Our starting design was a nanobody that sat against the β-strands of its target, an AraC-type DNA-binding domain-containing protein from Burkholderiales. Every structure and binding outcome here was predicted by computation, and none came from an assay.

The target sequence: MPQYATIQGHVTYREGDGMPIAIPQGPVELTHAADSVTLSWQESNGAAGLAALPRDQFERYVREGLIALQN

The starting nanobody: DVQLVESGGGLVQPGGSLRLSCAASGFTSSIQAMSWFRQAPGKEREFIGAILVIPPLIYYAVSEKGRFTISRDNSKNTLYLQMNSLRPEDTAVYYCAALVRPSEFSKAEYLDYWGQGTLVTVSS

Modelled complex:
Amino acid sequence: MPQYATIQGHVTYREGDGMPIAIPQGPVELTHAADSVTLSWQESNGAAGLAALPRDQFERYVREGLIALQN
Amino acid sequence: DVQLVESGGGLVQPGGSLRLSCAASGFTSSIQAMSWFRQAPGKEREFIGAILVIPPLIYYAVSEKGRFTISRDNSKNTLYLQMNSLRPEDTAVYYCAALVRPSEFSKAEYLDYWGQGTLVTVSS
Repeated sequence: MPQYATIQGHVTYREGDGMPIAIPQGPVELTHAADSVTLSWQESNGAAGLAALPRDQFERYVREGLIALQN
Repeated sequence: DVQLVESGGGLVQPGGSLRLSCAASGFTSSIQAMSWFRQAPGKEREFIGAILVIPPLIYYAVSEKGRFTISRDNSKNTLYLQMNSLRPEDTAVYYCAALVRPSEFSKAEYLDYWGQGTLVTVSS
């Protein structure tokens, strides 16, 4: 499974039941699990975070071209 | 709940080293990332670095110049900060923090649990 991807569009995750939060465009590292994909990143300004996407949502973003997998 | 307790702070001469520990207890299976921050007098808390639990990916503040090393005991819920080549400007209260939900682990306002801090003083 790919270990890295690029966010190249408007991709969001949900922090609990609150408003969707945007994942920064740019490189992310992927951690695959059975039902989810965790994305983690650090931006050039130092901001760093992680997001968990349901696997079907992650796959939809990839099909839509908003997440580009690296080989 | 998660409880975090820092230890290892103290007085050290410039150029010296210290190893800080952060013991986590309670519902530690919920922890997704653990971070070190510090707060110098009159300043805001400053991100030092973090380790994700699975996989154990490590992220350092952009300003970090390799003097500090973050590690975690694989069998324990204990976070470490090894500080080398200490300088007077490293004098601060050092805090351990934990994230139990997806969020930004580099910004203090998003961390879910905090320890009380341990004071490090670098002085002649």

Residues are numbered sequentially along each chain, with no antibody scheme. The binder's CDR3 ran along one target strand, making backbone hydrogen bonds with its Ala48 and Leu50. CDR2 lay over the target's Glu29, Thr31 and Ser40 to Gln42, while CDR1 touched Leu50. We will compare each design with the best one before it, which I'll call the reference.

The first variant, S103G, gave a large loss in predicted affinity. The binder's Ser103, in CDR3, had made a backbone-to-backbone hydrogen bond with the target's Leu50, and with glycine there the complex could not be modelled reliably. Glycine can make that same bond, so the likely cost was its flexibility, which makes a loop harder to hold in shape.

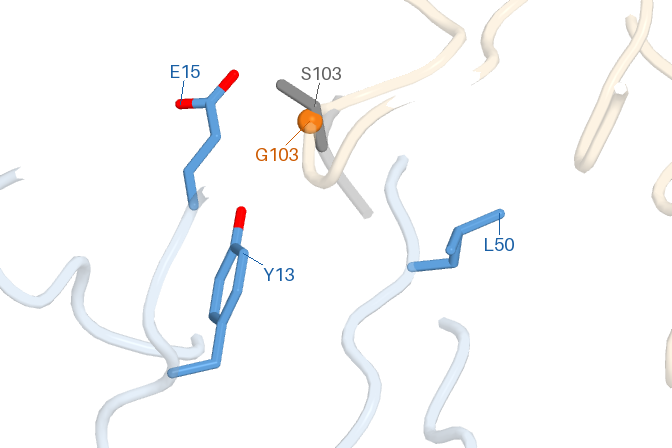
S103G laid onto the reference pose, with the old side chain in gray, the new residue in orange, and the target's Tyr13, Glu15 and Leu50 in blue. Here and below, any dashes link polar atoms that lie close in one sampled model; the text goes by what most predictions agree on, which may be fewer bonds.

In the R101H variant, the predicted interaction with the target was greatly weakened. Arg101 of CDR3 had rested against the target's Glu15, whereas the histidine design found no dependable placement. Histidine is shorter and mostly uncharged, so it may have been a poorer partner for that acidic loop residue.

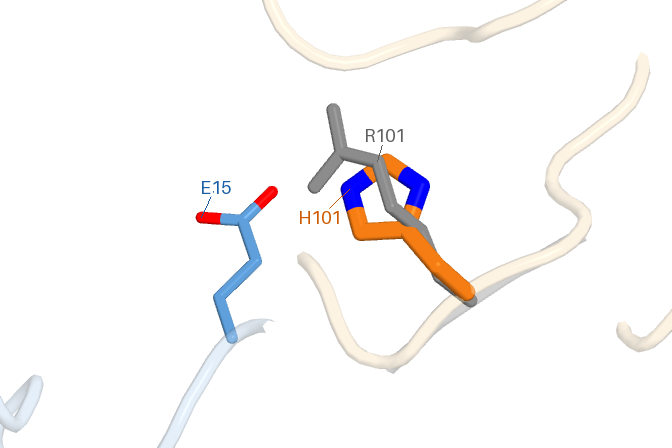
R101H laid onto the reference pose, beside the target's Glu15.

The expected effect of Y59K on affinity was strongly detrimental. In CDR2, Tyr59 had hydrogen-bonded to the target's Ser40 and lain across Ser40, Trp41 and Gln42. With lysine, the binder's position became uncertain. A flexible, charged chain was presumably no substitute for a flat ring on this strand.

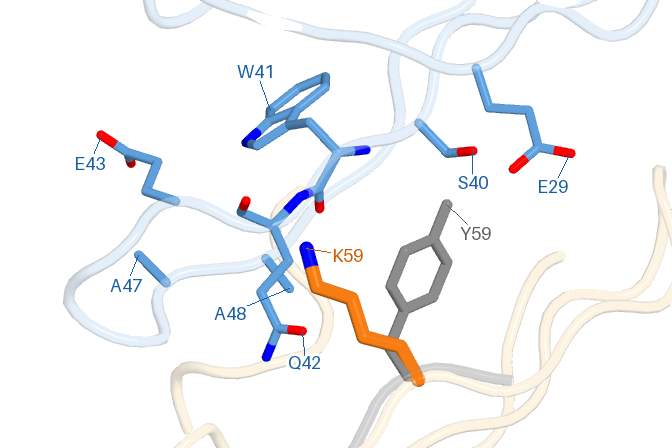
Y59K superimposed on the reference pose, with the target's Glu29, Ser40 to Glu43, Ala47 and Ala48.

The prediction marked Y59S as sharply affinity-reducing. Again, no trustworthy arrangement emerged. Serine kept a hydroxyl but had neither the reach nor the surface of tyrosine, which suggests that the target's Ser40 to Gln42 stretch needed more than a polar group nearby.

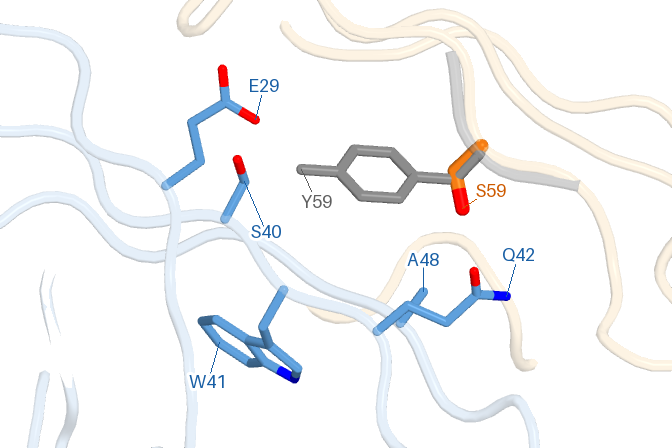
Y59S superimposed on the reference pose, with the target's Glu29, Ser40 to Gln42, and Ala48.

Variant F105I led to a loss in predicted affinity. Phe105 of CDR3 had covered the target's Ala48, Gly49 and Leu50 while its backbone paired with that of Ala48. The isoleucine design could not be placed with confidence. Hydrophobicity alone was apparently insufficient, perhaps because a branched side chain fitted this surface less well than a ring.

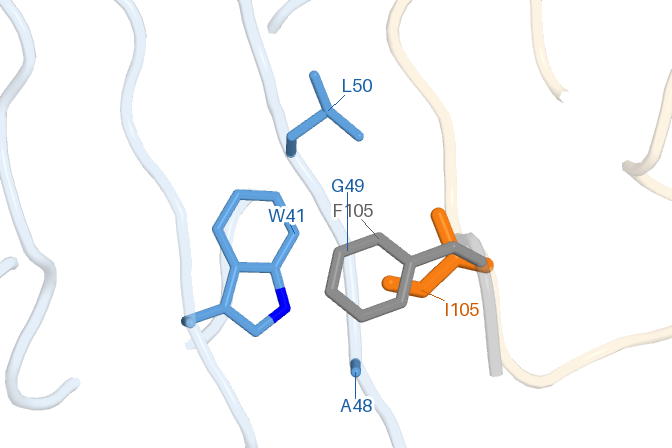
F105I near the target's Trp41, Ala48, Gly49 and Leu50.

In the E104Y variant, the modelled interaction was greatly strengthened. Glu104 of CDR3 had touched the target's Gly49, but it also held a negative charge close to the target's Glu43. Tyrosine hydrogen-bonded to that glutamate and packed against Trp41, Ala47, Ala48 and Gly49. One edit thus seems to have replaced a repulsion with an attraction and covered more surface. This design became the reference.

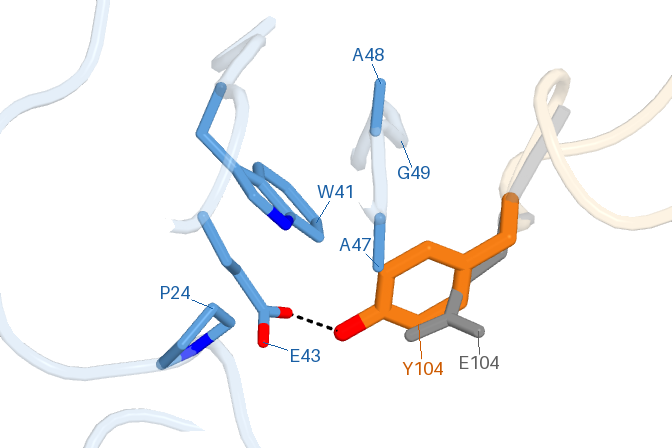
E104Y among the target's Pro24, Trp41, Glu43 and Ala47 to Gly49.

For L57R, essentially no effect on affinity was expected. Leu57 of CDR2 had leaned on the target's Glu29, and arginine formed a salt bridge with it, along with a hydrogen bond to the target's Tyr4. However, the binder's Leu52 and Tyr59 lost their packing against the target's Leu50 and Ser40, respectively. The gains and losses may have cancelled, and the edit was not kept.

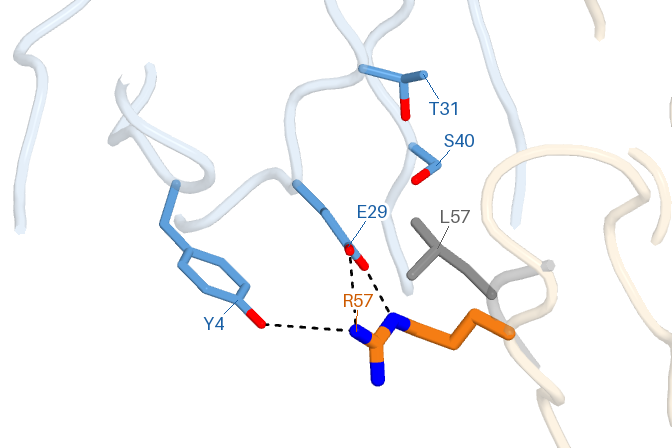
L57R with the target's Tyr4, Glu29, Thr31 and Ser40.

S103L came out of the computation as affinity-enhancing. Leucine retained the serine's backbone hydrogen bond with the target's Leu50 and also reached Ile21, in a target loop. That added hydrophobic contact probably explains the gain, and unlike glycine, leucine would not have loosened the backbone. The reference now carried E104Y+S103L.

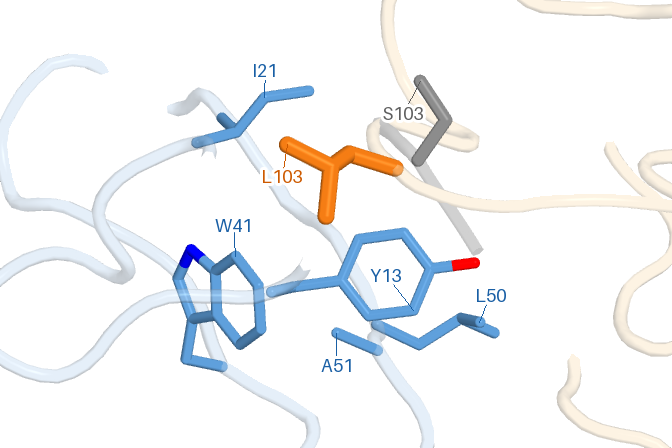
S103L with the target's Tyr13, Ile21, Trp41, Leu50 and Ala51.

Variant Q32L left predicted affinity near parity. At this CDR1 position, glutamine and leucine both lay against the target's Leu50. The binder's Leu103 picked up a contact with the target's Tyr13, but neither that nor the more hydrophobic side chain brought an evident benefit, so Gln32 stayed.

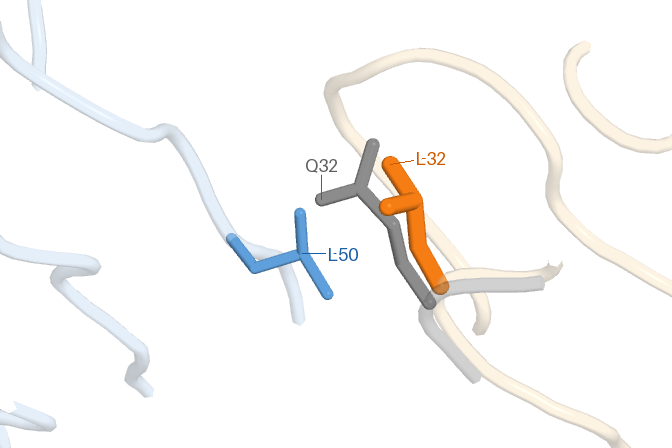
Q32L beside the target's Leu50.

With P102S, the computed interaction was much weakened. Pro102 of CDR3 had nestled against the target's Tyr13, Leu50 and Ala51, whereas serine only grazed Leu50. Proline offers a nonpolar ring and restrains the backbone, and losing either property could have mattered. The reference kept its proline.

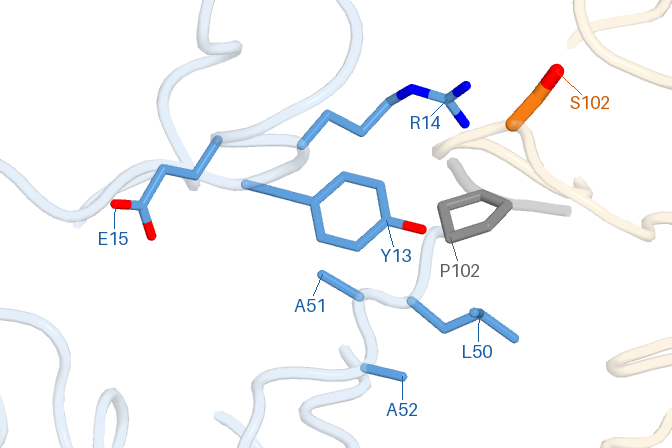
P102S among the target's Tyr13 to Glu15 and Leu50 to Ala52.

The predicted effect of P55I on affinity was negligible. Isoleucine met the target's Thr31, as this CDR2 proline had. The binder's neighbouring Ile54 now touched Thr31 too, while its Tyr104 lost contact with the target's Gly49. It looked like an even exchange, and the reference was unchanged.

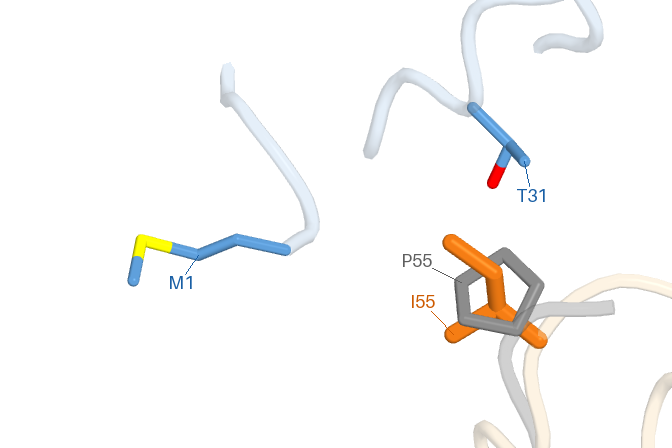
P55I with the target's Met1 and Thr31.

Y104R was predicted to be strongly affinity-reducing. In the reference, the binder's Tyr104 lay against the target's Trp41, Glu43 and Ala47 to Gly49, with its hydrogen bond to Glu43. You might expect arginine to pair with that glutamate, yet no reliable complex emerged. An opposite charge apparently could not replace the fit of the tyrosine.

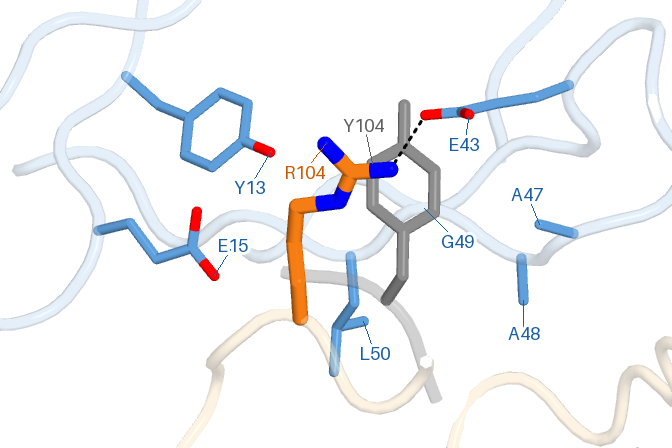
Y104R with the target's Tyr13, Glu15, Glu43 and Ala47 to Leu50.

Variant P55S brought a gain in predicted affinity. Serine kept the proline's contact with the target's Thr31. As with P55I, the binder's Ile54 gained Thr31 and its Tyr104 lost Gly49, but this time Ile54 also reached the target's Thr38. The benefit may therefore have been indirect, with a small residue letting its neighbour settle onto the strands. The reference became E104Y+S103L+P55S.

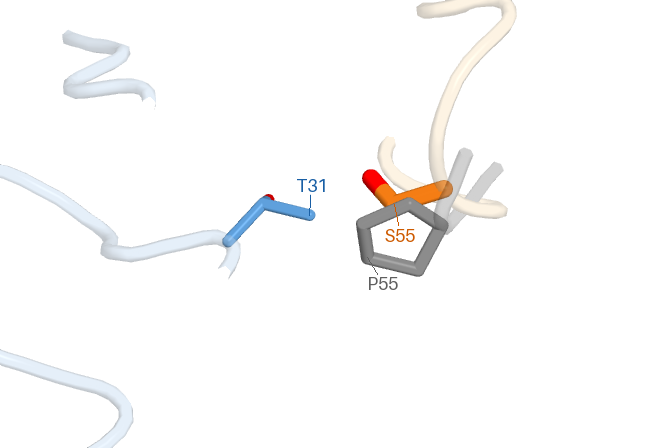
P55S beside the target's Thr31.

In the Y104F variant, the predicted interaction was severely weakened. The binder's tyrosine had contacted the target's Trp41, Glu43, Ala47 and Ala48, and of these phenylalanine retained only Ala47. The two side chains differ by just a hydroxyl, so the hydrogen bond to Glu43 probably also held the ring in place. Tyrosine stayed.

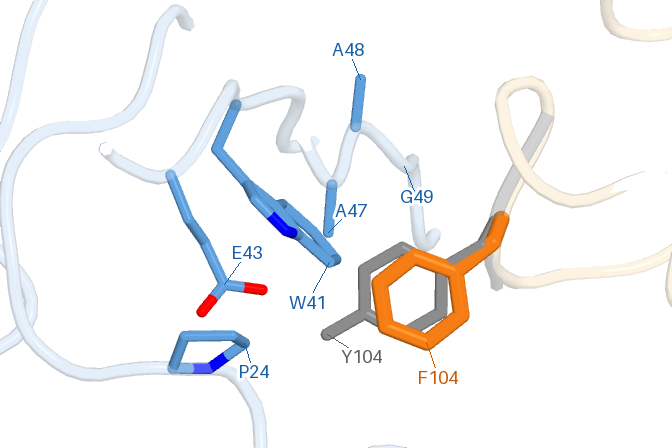
Y104F among the target's Pro24, Trp41, Glu43 and Ala47 to Gly49.

The modelled effect of F105W on affinity was highly detrimental. Where the binder's Phe105 had lain along the target's Ala48 to Leu50, tryptophan left the design without a convincing fit. Its larger ring may have crowded the backbone pairing with Ala48. Taken with the isoleucine result, this suggested that both size and shape mattered here.

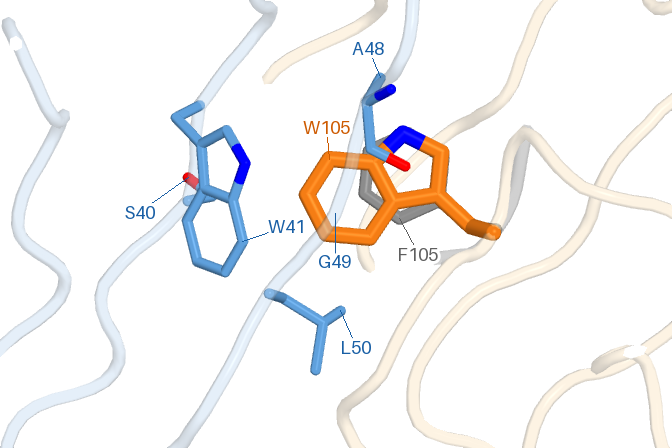
F105W laid onto the reference pose, with the target's Ser40, Trp41 and Ala48 to Leu50.

The prediction classed Y104Q as heavily affinity-reducing. The binder could no longer be positioned with any certainty. Glutamine could in principle donate a hydrogen bond to the target's Glu43, but it had no ring to lay against Trp41, Ala47 and Ala48. Of the residues tried at this position, only tyrosine offered both features, which is probably why it fared best.

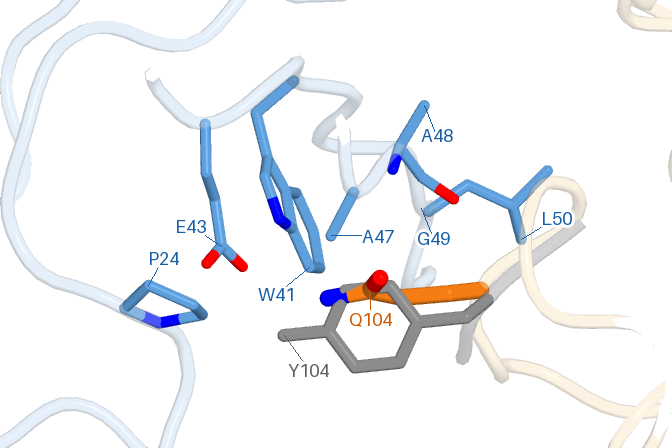
Y104Q laid onto the reference pose, with the target's Pro24, Trp41, Glu43 and Ala47 to Leu50.

The best design overall was therefore E104Y+S103L+P55S. It was predicted to bind far better than the starting nanobody, and its interface was modelled with confidence.

Its sequence: DVQLVESGGGLVQPGGSLRLSCAASGFTSSIQAMSWFRQAPGKEREFIGAILVISPLIYYAVSEKGRFTISRDNSKNTLYLQMNSLRPEDTAVYYCAALVRPLYFSKAEYLDYWGQGTLVTVSS

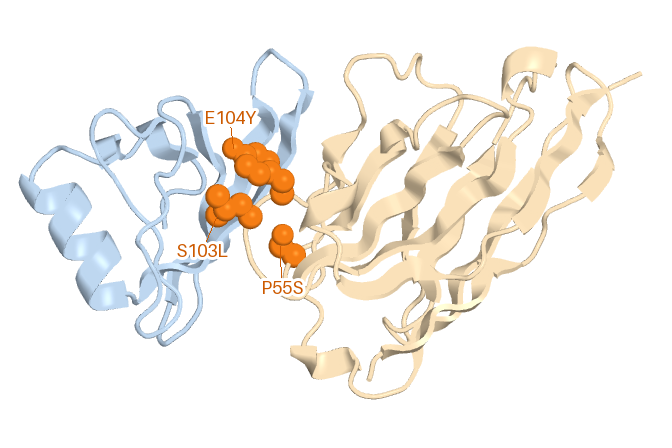
The whole final complex, with the target in pale blue, the binder in pale orange, and the side chains of E104Y+S103L+P55S as orange spheres.

So what did this target want from a binder? The predictions favored a CDR3 whose backbone paired with the target's Ala48 and Leu50, through binder positions 103, 105 and 106. Along that loop, they favored proline at 102 against the target's Tyr13, Leu50 and Ala51, and a hydrophobic leucine at 103 reaching Ile21. Binder position 104 did best with tyrosine, its ring on the target's Trp41 and its hydroxyl available to Glu43, and position 105 did best with phenylalanine. Arginine was preferred to histidine at 101, although its contact with the target's Glu15 was absent from the final model, so the reason remained uncertain.

In CDR2, the predictions favored Tyr59 across the target's Ser40 to Gln42, and a small serine at 55, with the neighbouring Ile54 resting on the target's Thr31 and Thr38. Binder positions 32 and 57 each tolerated the one alternative tried. The things to avoid in the binder, by these predictions, were serine at 102, glycine at 103, a negative charge facing the target's Glu43, a branched or bulkier residue at 105, and the loss of the ring at 59 or of either the ring or the hydroxyl at 104.